Side-chain recognition between a minibinder and a carbonic anhydrase

The target was carbonic anhydrase from Streptomyces tauricus, or possibly one domain of it: MPERLPLVLVCADPRVEPAGFLGIGTGEAGVLRNTGGWMDGRVIEDIVYLAVRLGVRTDVAIVHHTQCGTGLLADPAFCRSFADRTRGDDAERAVTDPAATVRRDVEKLLADPLMTSEVLASVSGYVLRLGTGLVETAAEPVAPASR

The starting design was a minibinder of 76 residues: SPDRPRPLNNPPDDLRVGDRVKVTAYLIDGEKLPLRAVVVERSPEAARVRILPESRPKVAGKIVIQMELSDRVRPD

Predicted starting complex, target first:
């Protein structure tokens, strides 16, 4: 089996620093960031690219965090304030309950047909508490079904 | 870095700086490892530990996601 590469998906929020709360050093893990640490088709394409280009399988940790700025996407007044600058599905990306949203993202990755056993070794989901830096497991690591 | 203090999940209220502890480290791939550590920071809401040198080889090159207390090392 190919060598394994840890990948961490986290929010772009500058208060979220994987090198700090995970103690990872240069070269020890790939770090993917977007607004909310949100699993979507773009992130899936990045995972596939890294696995294929490097000849590795990935261990993906999805981290959502407390007090996430995307929680504002659940507020209609906030969404109206920039409605002309979005694609109109912003409330679905709100991280208002990070344990629930990260579990949903784990399932989204596992369900994607591109996540074969040659690409994805495991996926897990976590909640980072910004005040303390604590990480709590919301979805235990699981391997994709054989494909 | 294994020398960097790391958060300890669910620290008991009476845990103090300098206490030696056994922790379960949860790795990104699902592996669980027993480690020895020492409490180096404590506030009412948080504790941080440093992995002791005898446990550092176990986690070299690995990603520890979280740690939970498994036991305390008693001084007697």
């Amino acid at each position: 089996m190919p060598e394994r590469l840890p990948l961490v998906l986290v929010c772009a929020d500058p208060r979220v620093e994987p090198a700090g709360f995970l103690g990872i050093g240069t070269g020890e893990a790939g770090v993917l960031r977007n607004t909310g640490g949100w699993m979507d088709g773009r992130v899936i394409e990045d995972i596939v690219y890294l696995a294929v280009r490097l000849g590795v399988r990935t261990d993906v940790a999805i981290v959502h965090h407390t007090q996430c700025g995307t929680g504002l996407l659940a507020d209609p007044a906030f969404c109206r304030s920039f409605a002309d600058r979005t694609r109109g599905d912003d409330a679905e990306r709100a991280v208002t309950d990070p344990a629930a949203t990260v579990r949903r993202d784990v399932e989204k990755l596992l369900a994607d047909p591109l996540m074969t056993s040659e690409v994805l070794a495991s996926v897990s989901g976590y909640v980072l508490r910004l005040g303390t830096g604590l990480v709590e497991t919301a979805a235990e690591p699981v391997a994709p079904a054989s494909r | 870095s294994p020398d960097r203090p790391r958060p300890l999940n669910n620290p008991p209220d009476d845990l103090r700086v300098g206490d030696r502890v056994k922790v379960t480290a949860y790795l990104i791939d699902g592996e669980k490892l027993p480690l020895r550590a020492v409490v180096v920071e404590r506030s009412p809401e948080a504790a941080r530990v440093r992995i002791l040198p005898e446990s550092r080889p176990k986690v070299a090159g690995k990603i520890v996601i979280q740690m939970e207390l498994s036991d305390r090392v008693r001084p007697d």

The site combined a strand surface, including target P6, D59, A61 and Y126, with two flanking stretches, F21 to A29 and T132 to T137. Binder I28, I63 and I65 lay against this largely nonpolar surface and its rim. On one flank, binder S1 and R6 hydrogen-bonded to the target backbone, as did binder R4 nearby. On the other, binder P7 rested against target G133 and L134, while binder N9 and Q66 supplied hydrogen bonds.

All structures and binding outcomes described here were computed predictions, not measurements. Each candidate was made from the best design so far, called the parent, and compared with it.

The first candidate combined E to Y at position 45 with R to K at position 48. Both original residues grazed target T132, and R48 also brushed G133. Here the pair lowered predicted binding and was dropped. Binder Y45 remained marginal and K48 had no lasting contact, changes too small to explain the loss or assign it to either mutation.

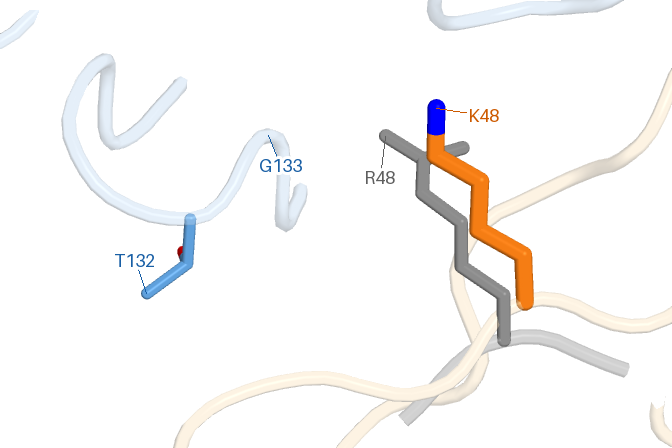
R to K at position 48 near target T132 and G133, with the old side chain in gray, the new one in orange and target residues in blue. The close-ups each come from a single predicted structure, whose polar contacts are dashed; only those that persist from model to model count as bonds in the text.

A to Q at position 46 replaced a strand residue that only just reached target T132. The calculation suggested unchanged binding, and the parent was retained. Binder Q46 lay against T132 and hydrogen-bonded to its backbone. At the edge of a site, such a bond may only repay the cost of displacing water and ordering a flexible side chain.

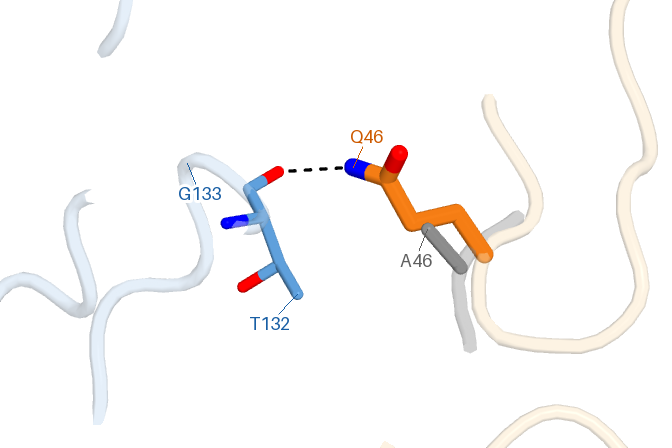
A to Q at position 46, with target T132 and G133.

The next candidate carried two loop mutations, R to K at position 6 and I to L at position 28. Binder R6 had hydrogen-bonded to the backbone of target F21 and L22 and leaned on L22, while I28 had covered target P6, D59 and A61. Compared with the parent, the pair produced looser predicted binding and was set aside. Binder L28 kept the same partners, but K6 bonded to the backbone of target G23 instead, and binder S1 and R4 found new contacts. Loss of the arginine's hold was a plausible cause, although the two mutations were not separated.

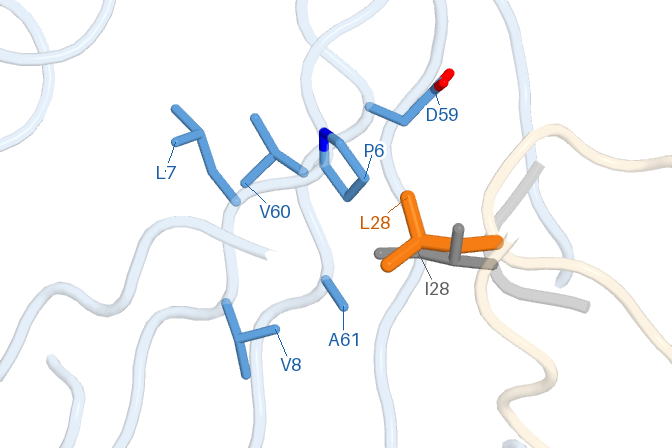
I to L at position 28, with target P6 to V8 and D59 to A61.

Q to R at position 66 altered a strand residue that hydrogen-bonded to the backbone and side chain of target T137. According to the prediction, it made the binder better at holding the target, and this candidate became the parent. Binder R66 lay against target V135, bonded to its backbone and formed a salt bridge with E136. A long, positive side chain probably suited this pairing of nonpolar surface and negative charge. Binder S1, R4 and R6 also gained contacts on the opposite flank.

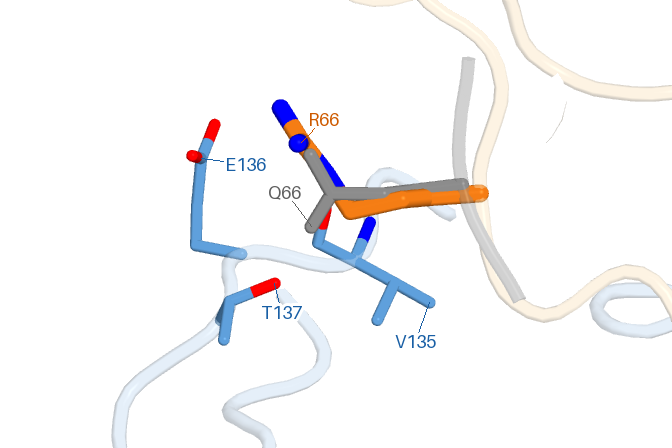
Q to R at position 66, with target V135, E136 and T137.

Y to H at position 26 changed a strand residue that made no sustained contact with the target. Predicted binding held, and the parent stayed. The histidine was equally unengaged, consistent with a position that contributed little to the interface.

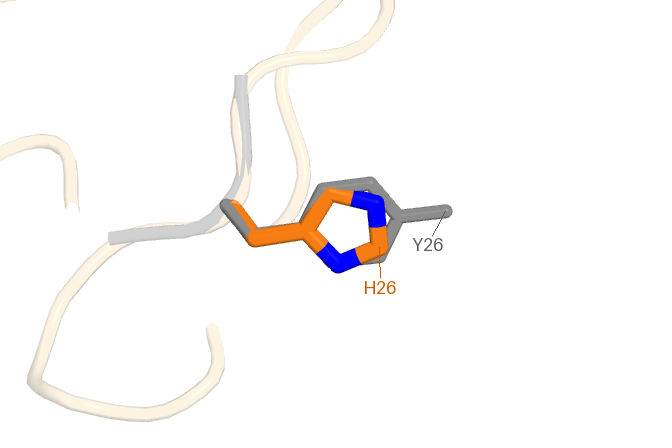
Y to H at position 26, with no target residue near enough to be drawn.

R to I at position 66 replaced the arginine that engaged target V135 and E136. By the model's reckoning, the variant was a far weaker binder than the parent, and it was discarded. It could not be placed reliably on the target, so its contacts were unknown. An isoleucine side chain can form neither hydrogen bonds nor salt bridges, which may account for the loss.

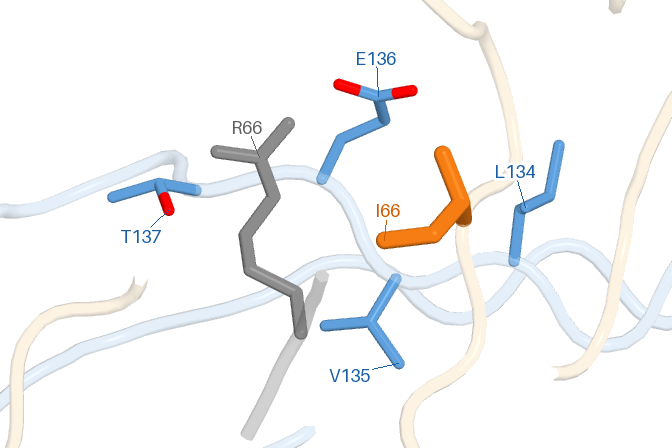
R to I at position 66, laid onto the parent's pose, with target L134 to T137.

Another candidate joined R to H at position 6 with E to Q at position 45. Binder R6 had bonded to the backbone of target F21 and L22 and rested on L22 and G23, whereas E45 had grazed target T132. Here the mutations lowered computed binding, and neither was kept. Binder H6 scarcely reached L22 and G23, and Q45 stayed peripheral. Elsewhere, binder R4 and N9 lost hydrogen bonds while R48 and I65 gained contacts. Histidine was probably too short to replace arginine, though an effect of position 45 could not be excluded.

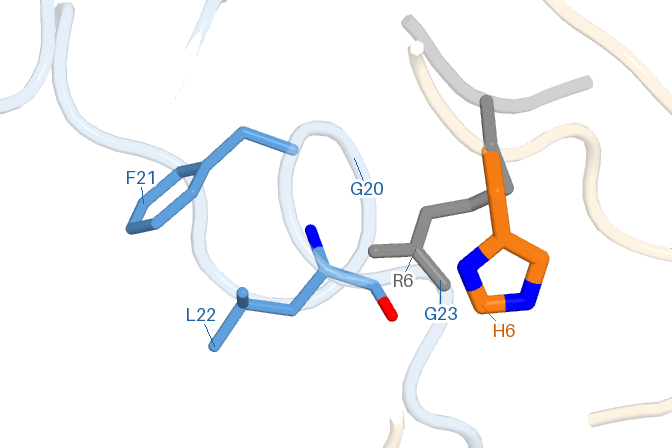
R to H at position 6, with target G20 to G23.

I to V at position 63 came together with M to Y at position 67. The loop residue I63 had contacted target P6, I24, E28 and A29, while the strand residue M67 had no regular partner. The calculation suggested better binding, and both mutations passed into the new parent. Binder V63 kept only target P6 and I24, and Y67 remained unengaged. Binder S1, R4 and R6 lost their recently gained contacts, and binder D29 now sat near the similarly charged target D59. These contacts did not explain the gain, and neither mutation could be credited alone.

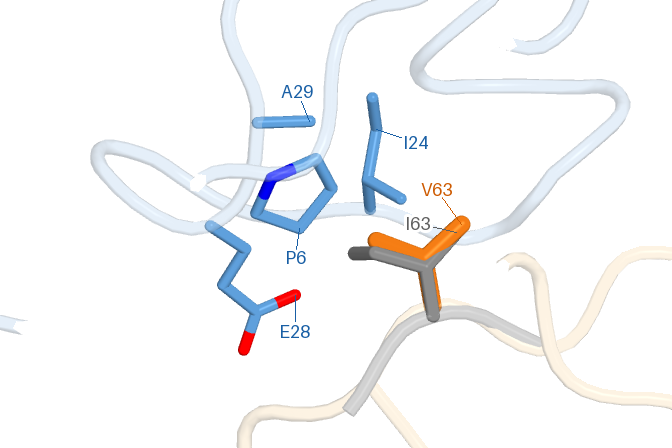
I to V at position 63, with target P6, I24, E28 and A29.

R to M at position 6 replaced a residue that, in this parent, lay against target L22 and bonded to its backbone. Relative to the parent, it produced looser modelled binding and was not retained. Methionine touched target L22 and G23 but made no hydrogen bond. Taken with the lysine and histidine candidates, this suggested that the position depended on arginine's combination of reach and hydrogen-bond donors.

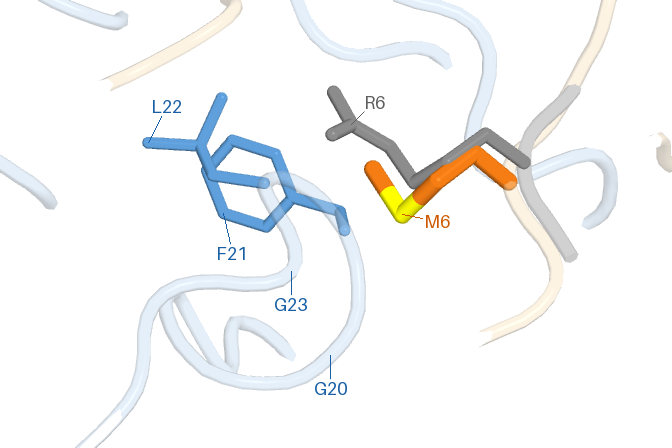
R to M at position 6, with target G20 to G23.

D to P at position 29 removed the loop carboxylate that sat near target D59. According to the prediction, it made the binder far worse at holding the target, and the parent stood. No dependable bound arrangement emerged. Any relief of charge repulsion was apparently outweighed, perhaps because the aspartate supported the shape of the loop carrying binder I28.

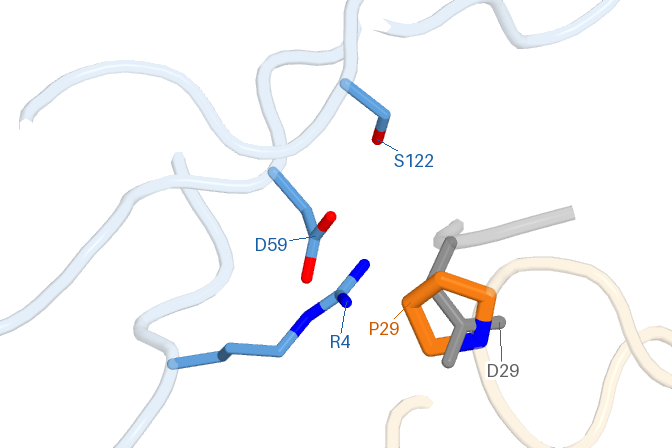
D to P at position 29, laid onto the parent's pose, with target R4, D59 and S122.

I to W at position 65 enlarged a strand residue that rested on target Y126. Predicted binding worsened sharply, and the mutation was dropped. Tryptophan kept Y126 and reached target V135, E136 and T137, and other binder residues added contacts. However, binder N9 lost its bond to the V135 backbone, and binder R66 lost its packing against V135 and its bond to T137. The bulky ring seemed to have displaced more valuable interactions than it supplied.

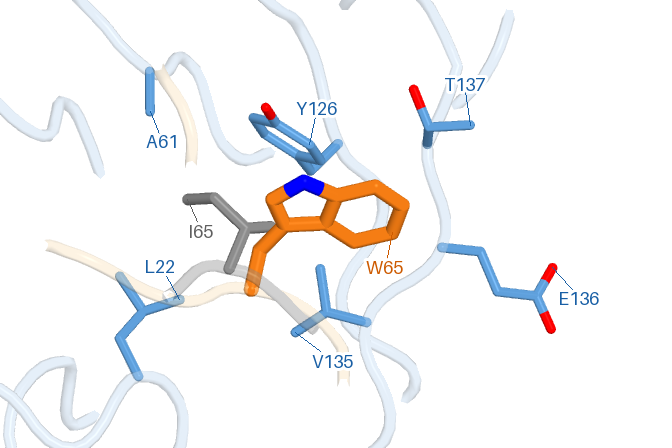
I to W at position 65, with target L22, A61, Y126 and V135 to T137.

I to M at position 65 exchanged the same isoleucine, still resting on target Y126, for an unbranched side chain. By the model's reckoning, this variant was a stronger binder, and it became the parent. Binder M65 contacted target L22 and A61 as well as Y126. Its flexibility probably let it fit this nonpolar patch without the crowding inferred for tryptophan.

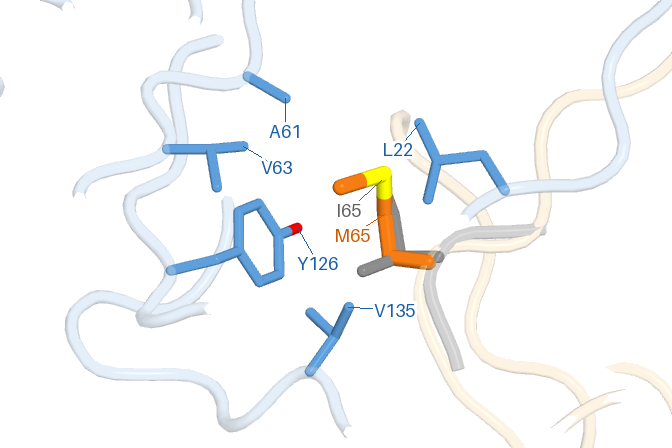
I to M at position 65, with target L22, A61, V63, Y126 and V135.

D to I at position 29 put a nonpolar residue in place of the aspartate near target D59. Here the mutation greatly lowered predicted binding and was rejected. The model found no trustworthy placement for the binder. Isoleucine and proline both restrict the backbone and lack a polar side chain, so the loop may have needed a conformation or a polar interaction that aspartate allowed.

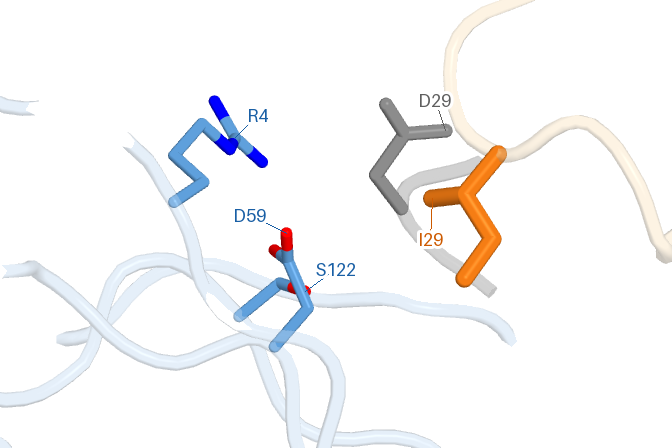
D to I at position 29, laid onto the parent's pose, with target R4, D59 and S122.

P to S at position 57 changed a helix residue with no persistent target contact. The calculation suggested much poorer binding, and the proline was kept. The variant's position on the target was uncertain, and contacts offered no explanation. The proline may have helped to organize the binder segment leading to positions 63 to 66.

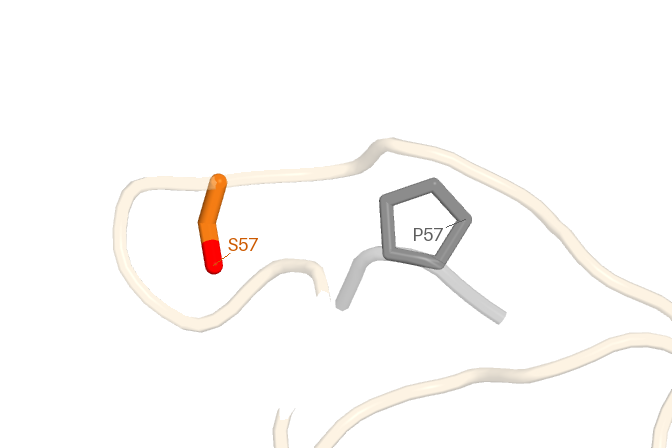
P to S at position 57, laid onto the parent's pose, with no target residue near enough to be drawn.

R to L at position 66 replaced an arginine that now hydrogen-bonded to target T137. Compared with the parent, it produced far looser predicted binding and was discarded. No reliable complex was obtained. Since glutamine had been workable, whereas leucine and isoleucine both fared badly, the position appeared to need a hydrogen-bonding side chain.

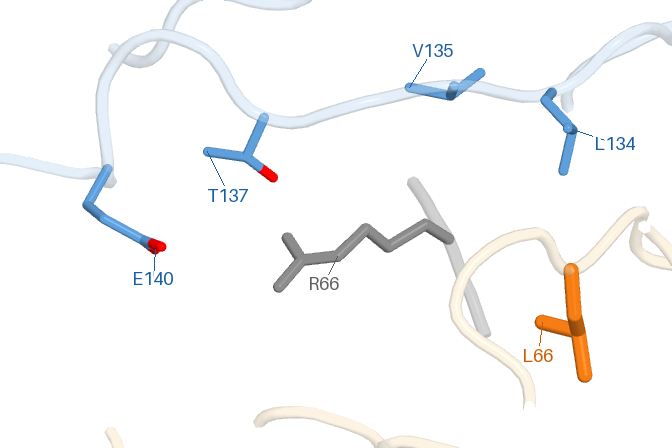
R to L at position 66, laid onto the parent's pose, with target L134, V135, T137 and E140.

L to F at position 8 altered a loop residue that brushed target L134. According to the prediction, the binder was about as good as before at holding the target, and the parent was retained. The ring also only skimmed L134, so its extra bulk apparently found little use. Binder N9 lost its bond to the target V135 backbone without evident cost.

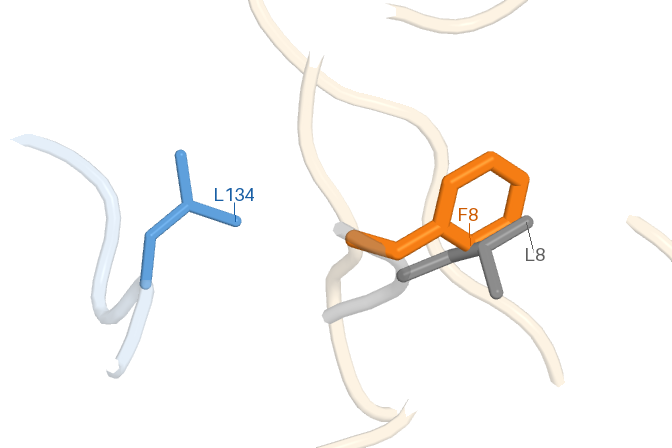
L to F at position 8, with target L134.

The best design carried I to V at position 63, I to M at position 65, Q to R at position 66 and M to Y at position 67. It was predicted to bind far better than the starting design, with a confidently modelled interface.

Its sequence was: SPDRPRPLNNPPDDLRVGDRVKVTAYLIDGEKLPLRAVVVERSPEAARVRILPESRPKVAGKVVMRYELSDRVRPD

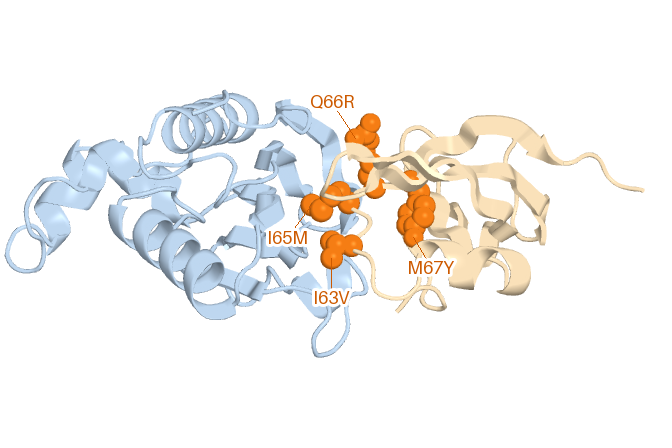
The whole final complex, with the target in pale blue, the binder in pale orange and the side chains that differ from the start as orange spheres.

Overall, the predictions favored a fitted nonpolar center with hydrogen bonds on both flanks. In the center, flexible methionine at binder position 65 suited target L22, A61 and Y126, while the aliphatic binder residues I28 and V63 covered the area around target P6. Binder V63 was favored together with Y67, and their separate contributions remained unknown. On the flanks, the preferred residues were arginine at position 6, bonding to the backbone of target F21 and L22, and arginine at position 66, facing target V135 to T137. Binder S1, P7 and N9 completed the interface but were never varied.

The predictions disfavored tryptophan at position 65 and nonpolar replacements for either arginine. They also favored keeping binder D29 despite the neighboring negative charge, and binder P57 despite its lack of steady contact. Larger side chains at the peripheral positions 8 and 46 brought no predicted benefit, so added bulk or contact alone was a poor guide to what this target preferred.